# Mutating a nanobody against the small subunit of nitrite reductase

The surface that the nanobody covers on the small subunit of actinomycete nitrite reductase (NADH) consists mostly of loops, combining an acidic patch with hydrophobic side chains and an exposed arginine. All structures are models, and computation alone decides whether a mutation helps, harms or maintains binding.

Target sequence: MTLLHDICVWTNACAYDHLLPGRGVGVLLDDGSQAALFRLDDGSLYAVGNVDPFSGAAVMSRGIVGDRAGRVTVQSPILKQAFSLEDGSCLDDPAVSVPVYAVRVTADGLVQVGRDFQERIA

Starting nanobody: QVQLVESGGGSVQAGGSLRLSCAASGYTLSNYIVAWFRQAPGKGDERVAVINTLFGVTNYADSVKGRFTISQDNAKNTVYLQMNSLKPEDTALYYCASDPNNSGSSGKTNWGQGTQVTVSS

The predicted pose of the binder on its target:
Amino acid sequence: MTLLHDICVWTNACAYDHLLPGRGVGVLLDDGSQAALFRLDDGSLYAVGNVDPFSGAAVMSRGIVGDRAGRVTVQSPILKQAFSLEDGSCLDDPAVSVPVYAVRVTADGLVQVGRDFQERIA
Amino acid sequence: QVQLVESGGGSVQAGGSLRLSCAASGYTLSNYIVAWFRQAPGKGDERVAVINTLFGVTNYADSVKGRFTISQDNAKNTVYLQMNSLKPEDTALYYCASDPNNSGSSGKTNWGQGTQVTVSS
């Protein structure tokens, strides 16, 4: 009997203390994906895709972190659309989203960004 | 409709080689992350190799680096895992998965059913 389960593959990003609140860094995952990793003022971490879906440029890590109607966001530095850091949805166009990545901090203070491969098998 | 199908598994003596295939139907693998995983009895799943079919980026688990090679053949819509210098520890169910490049953790993963590899001492 095969059980359904998620598999998460983690890439090391950086030490937690190297992240600046309100700022993003680019993270190249070992599968070639580019994530934008953000630390907020309350210490929470989020990671979304670094490619701006409107411009095609890998620039979201340089975006402006903010809040819109109680939702934490990043605004593209080029075309200014805002994206939820929680689910990746574009607040300015509901048909558009960016990918979301998992984030964790190890006991040694290392931030890791993860890709979940969704549930496998019957 | 959409499927990934593995083939090429089997039994082999230690030191031998096998080539696994991961063939897609119902979609084209040209803009995907394709990974090979393995599950040994009593152990968790391990990603052994990954290829980004758009950028050509490849990476390997330390346990297989230098022995396994992942590659793609776009004309056959297939990703391969060449496994050389096989060890008994490589015995596992090998299965492939594809995720769209721009999907992150929220993308729809397509999974194969797996192909058994058994390496005898």

Numbering is sequential along each chain. The binder's CDR1 and CDR2 meet target D30, D31 and G32, while its framework covers target H5, I7 and V9. CDR3 reaches target R115 and shares target F117 with the framework. Each mutant is made from, and compared with, the best design so far, called the reference. Mutations always refer to the binder.

## T58R/D99Q/S103Y

Under T58R/D99Q/S103Y, the interface is predicted to weaken. In the reference, CDR3 D99 forms a salt bridge with target R115 and rests against target F117. S103 only grazes the target, and CDR2 T58 makes no stable contact. The mutant removes that charge pair and enlarges both other side chains, but it cannot be placed reliably, leaving the cause open.

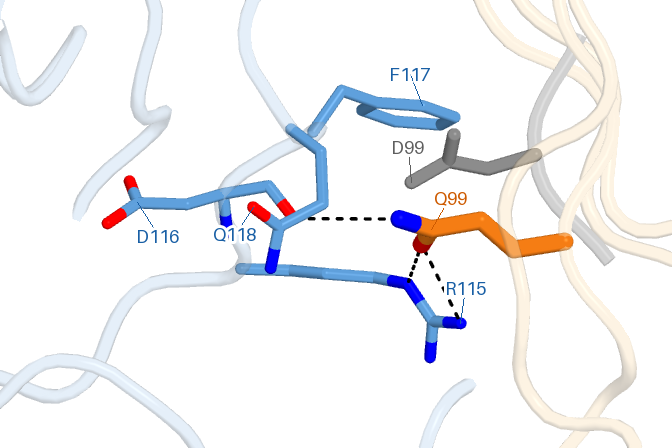
D99Q near target R115 and F117, with the old side chain gray, the new one orange and target residues blue. Here and below, any dashes link polar atoms that lie close in one sampled model; the text follows the consensus of the predictions, so the two can differ.

## N52L/K108Q

With N52L/K108Q, the reference is expected to remain by far the better binder. CDR2 N52 hydrogen-bonds to the backbone of target D31, which a leucine side chain cannot do, whereas CDR3 K108 has no lasting contact. The lost bond is a plausible cause, although no dependable pose confirms it.

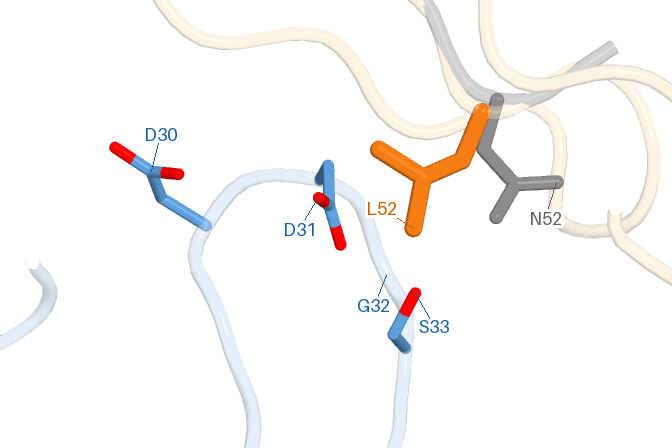
N52L beside target D30 to S33, superimposed on the reference pose.

## I33N/K108Q

For I33N/K108Q, the computed binding verdict is strongly unfavorable, and the pose is uncertain. CDR1 I33 lies against target D31, and polar asparagine may fill that space less well. However, this mutant and the previous one share K108Q, which could contribute to both losses.

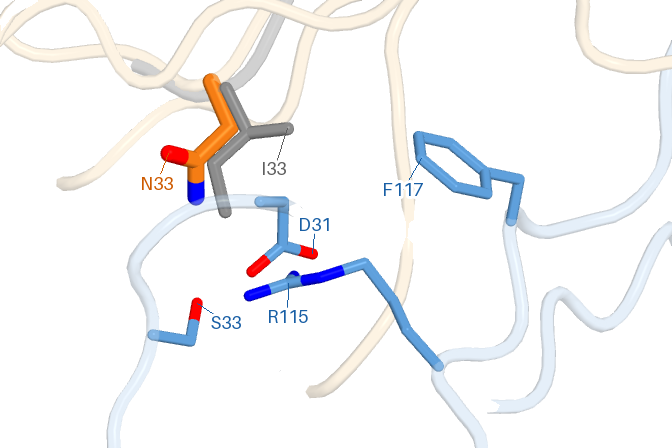
I33N near target D31 and R115, overlaid on the reference pose.

## N101F/S103D

Under N101F/S103D, the modelled interface becomes weaker. Both CDR3 residues sit at its edge, N101 brushing target S33, Y101 and R115, and S103 brushing target P99 and R115. An aromatic ring and a carboxylate might seem to suit these neighbors, yet no convincing complex emerges.

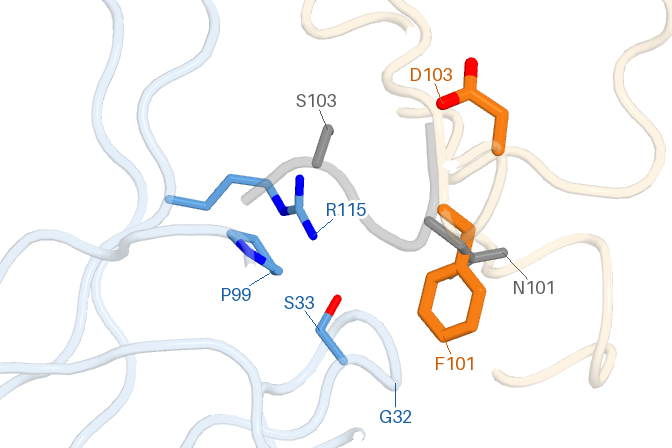
N101F/S103D with target G32, S33, P99 and R115, placed on the reference pose.

## P100K/S103G

With P100K/S103G, the reference is predicted to be outperformed by a wide margin, and both CDR3 mutations are carried forward. Lysine 100, like the proline, scarcely reaches target R115. Position 103 exchanges light contact with target P99 and R115 for light contact with target P53 and S97 to P99. Binder D99 gains packing against target R115, while binder S105 loses its backbone hydrogen bond with target V100. Glycine's flexibility may let the loop settle differently, although neither mutation is tested alone.

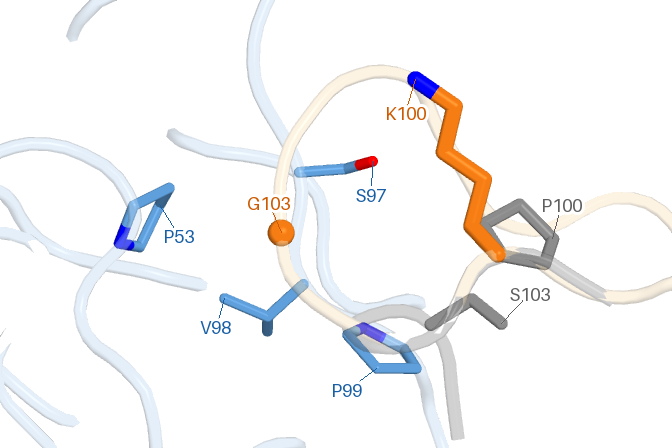
P100K/S103G near target P53 and S97 to P99, with the old binder laid onto the new pose.

## N59L/N102L/G107E

For N59L/N102L/G107E, the binding prediction is strongly unfavorable. CDR2 N59 lies against target D30 and hydrogen-bonds to its backbone. In CDR3, N102 rests on target V51, and G107 has no regular partner. Leucine 59 would put a nonpolar group beside an acid and forfeit the bond, but without a trustworthy pose this remains an inference.

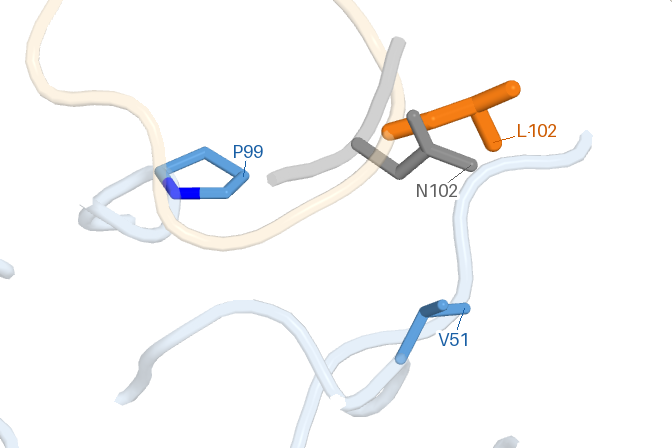
N102L near target V51 and P99, superimposed on the reference pose.

## D99E/K100P/G103Y

Under D99E/K100P/G103Y, the interface is expected to become much weaker, and its geometry is unresolved. Glutamate retains the charge that pairs with target R115 but extends its reach, and proline restores the starting residue. Tyrosine replaces a glycine lying close to target S97 to P99, so crowding is one possible explanation.

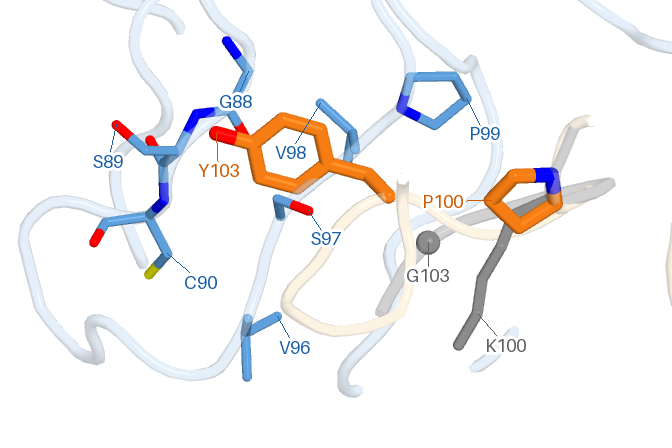
K100P/G103Y near target C90 and V96 to P99, overlaid on the reference pose.

## D99Q/K100P/G104P

With D99Q/K100P/G104P, the reference is outperformed in the prediction, and all three mutations are kept. Glutamine 99 trades the salt bridge for a hydrogen bond to target R115, still packs against target R115 and F117, and adds a bond to the backbone of target D116. Unlike a carboxylate, its amide can both donate and accept hydrogen bonds.

Proline 104, like the glycine, bonds to target S97 through its backbone and may stiffen CDR3. Position 100 remains peripheral, and framework Y95 loses contact with target R120. The gain belongs to the combination, since D99Q and K100P each appeared earlier in losing mutants.

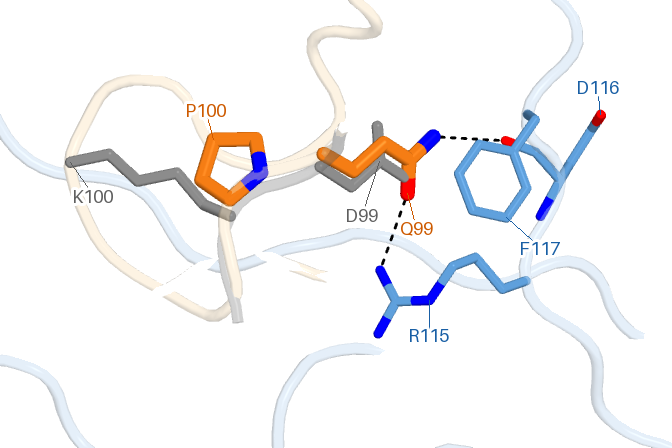
D99Q/K100P beside target R115, D116 and F117.

## G103S/S106T

For G103S/S106T, the modelled binding verdict is strongly unfavorable. The backbone of G103 hydrogen-bonds to target S97 in this reference, whereas serine merely skims target P99. Position 106 loses its packing against target P99 and only grazes target V100 and Q118. Framework W111 gains contact with target I7, but the larger side chains appear to loosen CDR3.

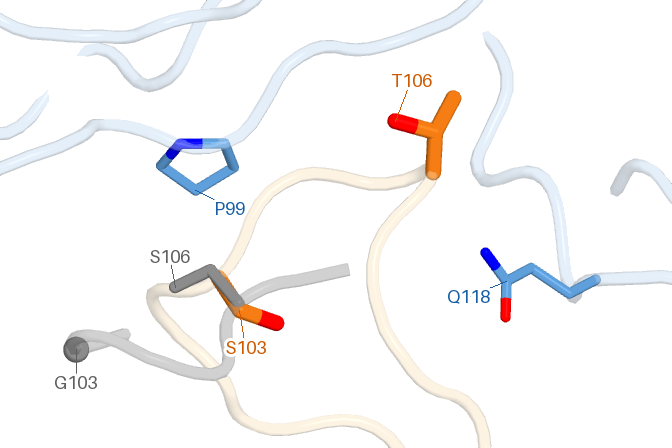
G103S/S106T near target P99 and Q118, with the old binder laid onto the new pose.

## F55Y/N101E/P104G

Under F55Y/N101E/P104G, the predicted interface weakens sharply. CDR2 F55 has only slight contact with target G32, as does N101 with target S33 and P99, while P104 makes the backbone bond to target S97. Glycine may leave the loop too mobile, though the model gives no clear placement to examine.

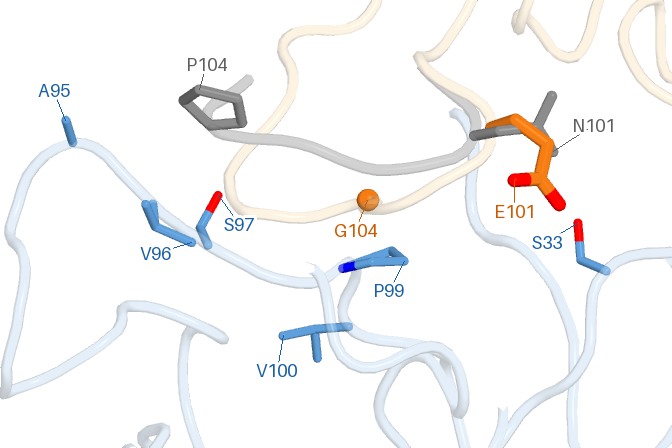
N101E/P104G near target S33, S97 and P99, placed on the reference pose.

## T58R/N101E/P104G

With T58R/N101E/P104G, the reference is expected to stay much the better binder. Arginine could in principle complement target D30, which T58 just reaches, but no reliable complex forms in the model. The recurrence of N101E/P104G casts suspicion on that pair without separating its members.

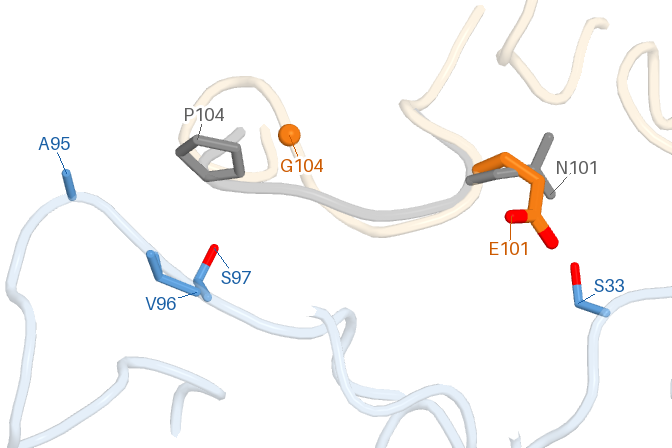
N101E/P104G with target S33 and A95 to S97, superimposed on the reference pose.

## I33K/Q99D

For I33K/Q99D, the computed verdict on binding is strongly unfavorable, with no well-defined pose. I33 now packs against both target D31 and R115, so a lysine attracted by the first could be repelled by the second. Aspartate 99 also lacks the donor that glutamine offers the backbone of target D116.

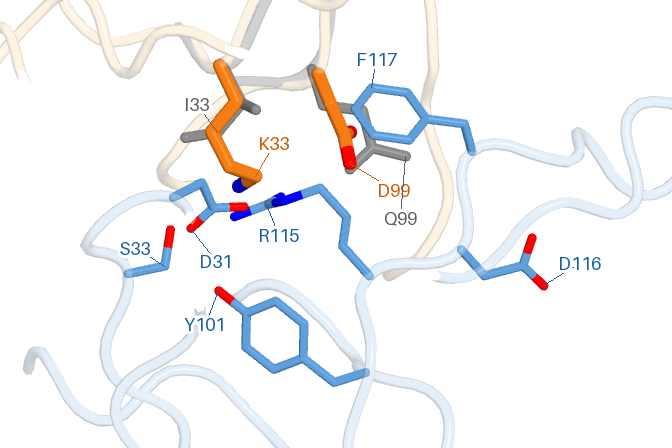
I33K/Q99D near target D31 and R115 to F117, overlaid on the reference pose.

## F55Y/N101E

Under F55Y/N101E, the interface is predicted to strengthen, and this mutant becomes the reference. Tyrosine 55 stays as marginal to target G32 as phenylalanine was. Glutamate 101 turns a glancing contact into a hydrogen bond with target S33, plausibly because it is longer and a good acceptor, although the two mutations are not separated.

This mutant differs from F55Y/N101E/P104G only in retaining proline 104, which ties that earlier large loss to P104G in this background.

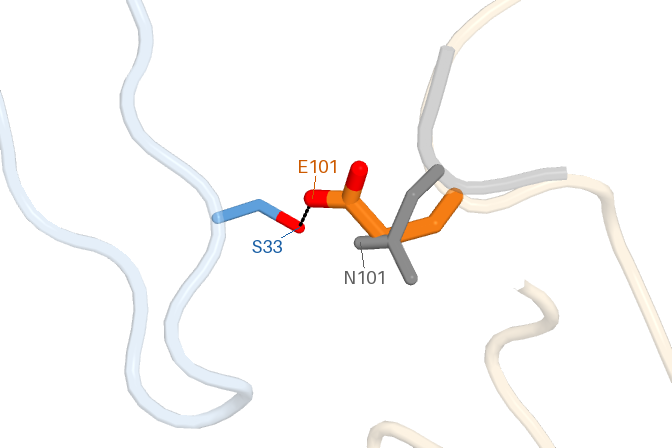
N101E beside target S33.

## T58E/S105Q

With T58E/S105Q, the reference is expected to remain the better binder by a large margin. S105 hydrogen-bonds to the backbone of target V100, and T58 brushes target D30, but neither replacement keeps a stable contact. The pose shifts, breaking the bonds from binder D45 to target H5 and binder E101 to target S33. Glutamine may be too long for the serine's site, and glutamate may be repelled by target D30.

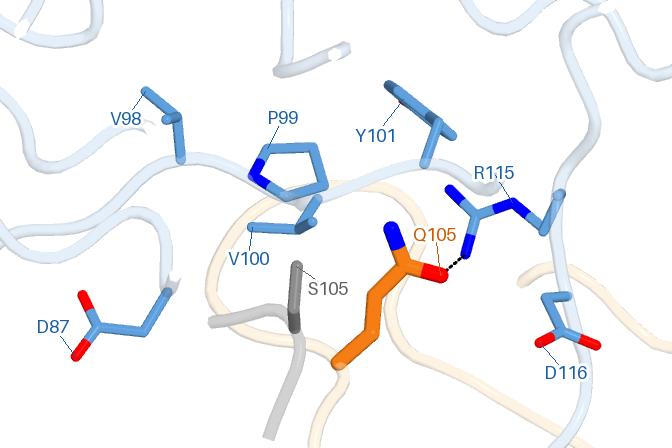
S105Q near target V98 to Y101, R115 and D116.

## V57I/N102S/G103A

For V57I/N102S/G103A, the binding prediction is unfavorable. In CDR2, isoleucine 57 packs against target D31 and G32 just as valine does. Position 102 gives up faint contacts with target V51 and P53 and picks up one with target S97, which position 103 no longer reaches. Such small differences do not clearly explain the loss.

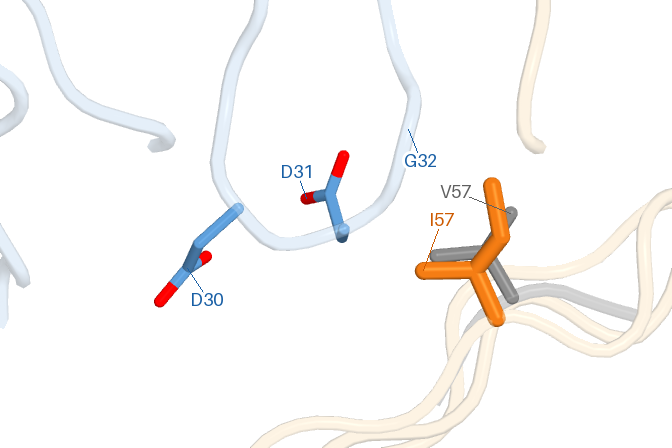
V57I beside target D30, D31 and G32.

## Q99D/G103S

Under Q99D/G103S, the modelled interface becomes much weaker. Aspartate restores the salt bridge with target R115 and keeps contact with target F117, but loses the packing against R115 and the bond to target D116. Serine 103 skims target S97 to P99 as glycine does. Binder T109 and W111 gain contact with target Q118 without offsetting the loss, and even the recovered charge pair is insufficient.

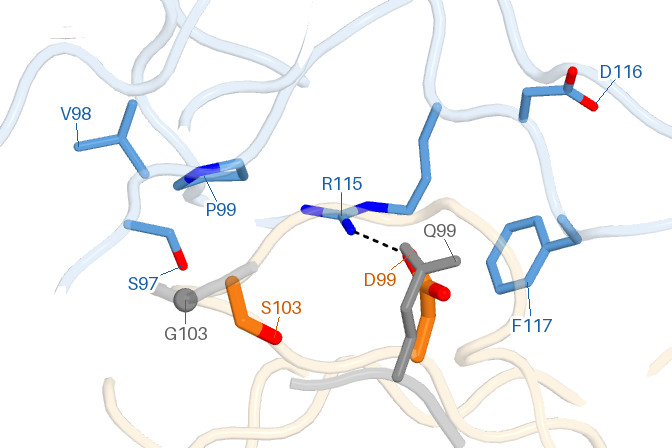
Q99D/G103S with target S97 to P99 and R115 to F117.

## The design carrying F55Y/D99Q/N101E/S103G/G104P

The best design overall carries these five mutations, with position 100 back at proline. It has a confidently modelled interface and is predicted to bind far better than the starting nanobody.

Final sequence: QVQLVESGGGSVQAGGSLRLSCAASGYTLSNYIVAWFRQAPGKGDERVAVINTLYGVTNYADSVKGRFTISQDNAKNTVYLQMNSLKPEDTALYYCASQPENGPSSGKTNWGQGTQVTVSS

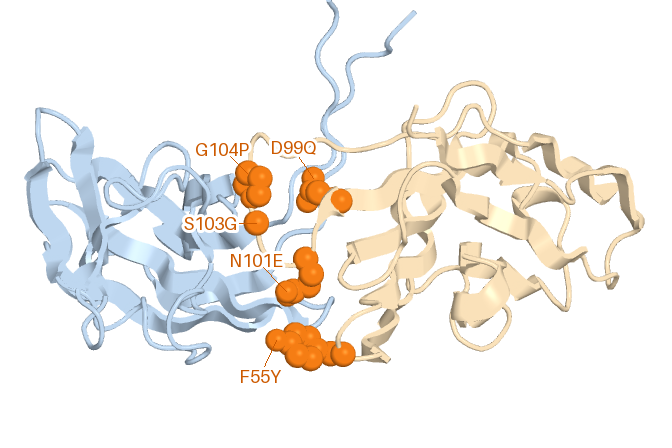
The final complex, with the target pale blue, the binder pale orange and side chains that differ from the start as orange spheres.

The predictions favor a binder that covers the target's hydrophobic residues and hydrogen-bonds to its exposed backbone. Binder A35, F37, A97, T109 and W111 gather around target F117, while binder D45 bonds to target H5 and binder R47 pairs with target D30. These positions are never varied, so their role rests on modelled contacts alone. At the acidic patch, the favored design keeps binder N52 and N59 as backbone partners and nonpolar I33 against target D31 and R115.

In CDR3, the predictions favor glutamine at 99 for target R115 and D116, glutamate at 101 for target S33, and a short hydroxyl side chain at 105 for target V100. Glycine 103 followed by proline 104 appears to suit the surface around target S97 to P99.

They disfavor returning 104 to glycine, the only individually isolated effect. On the weaker evidence of combined mutations, they also argue against any side chain at 103, leucine at 52 or 59, polar residues at 33 and charged ones at 58. For this target, a well-fitted loop appears to matter more than added bulk or charge pairing.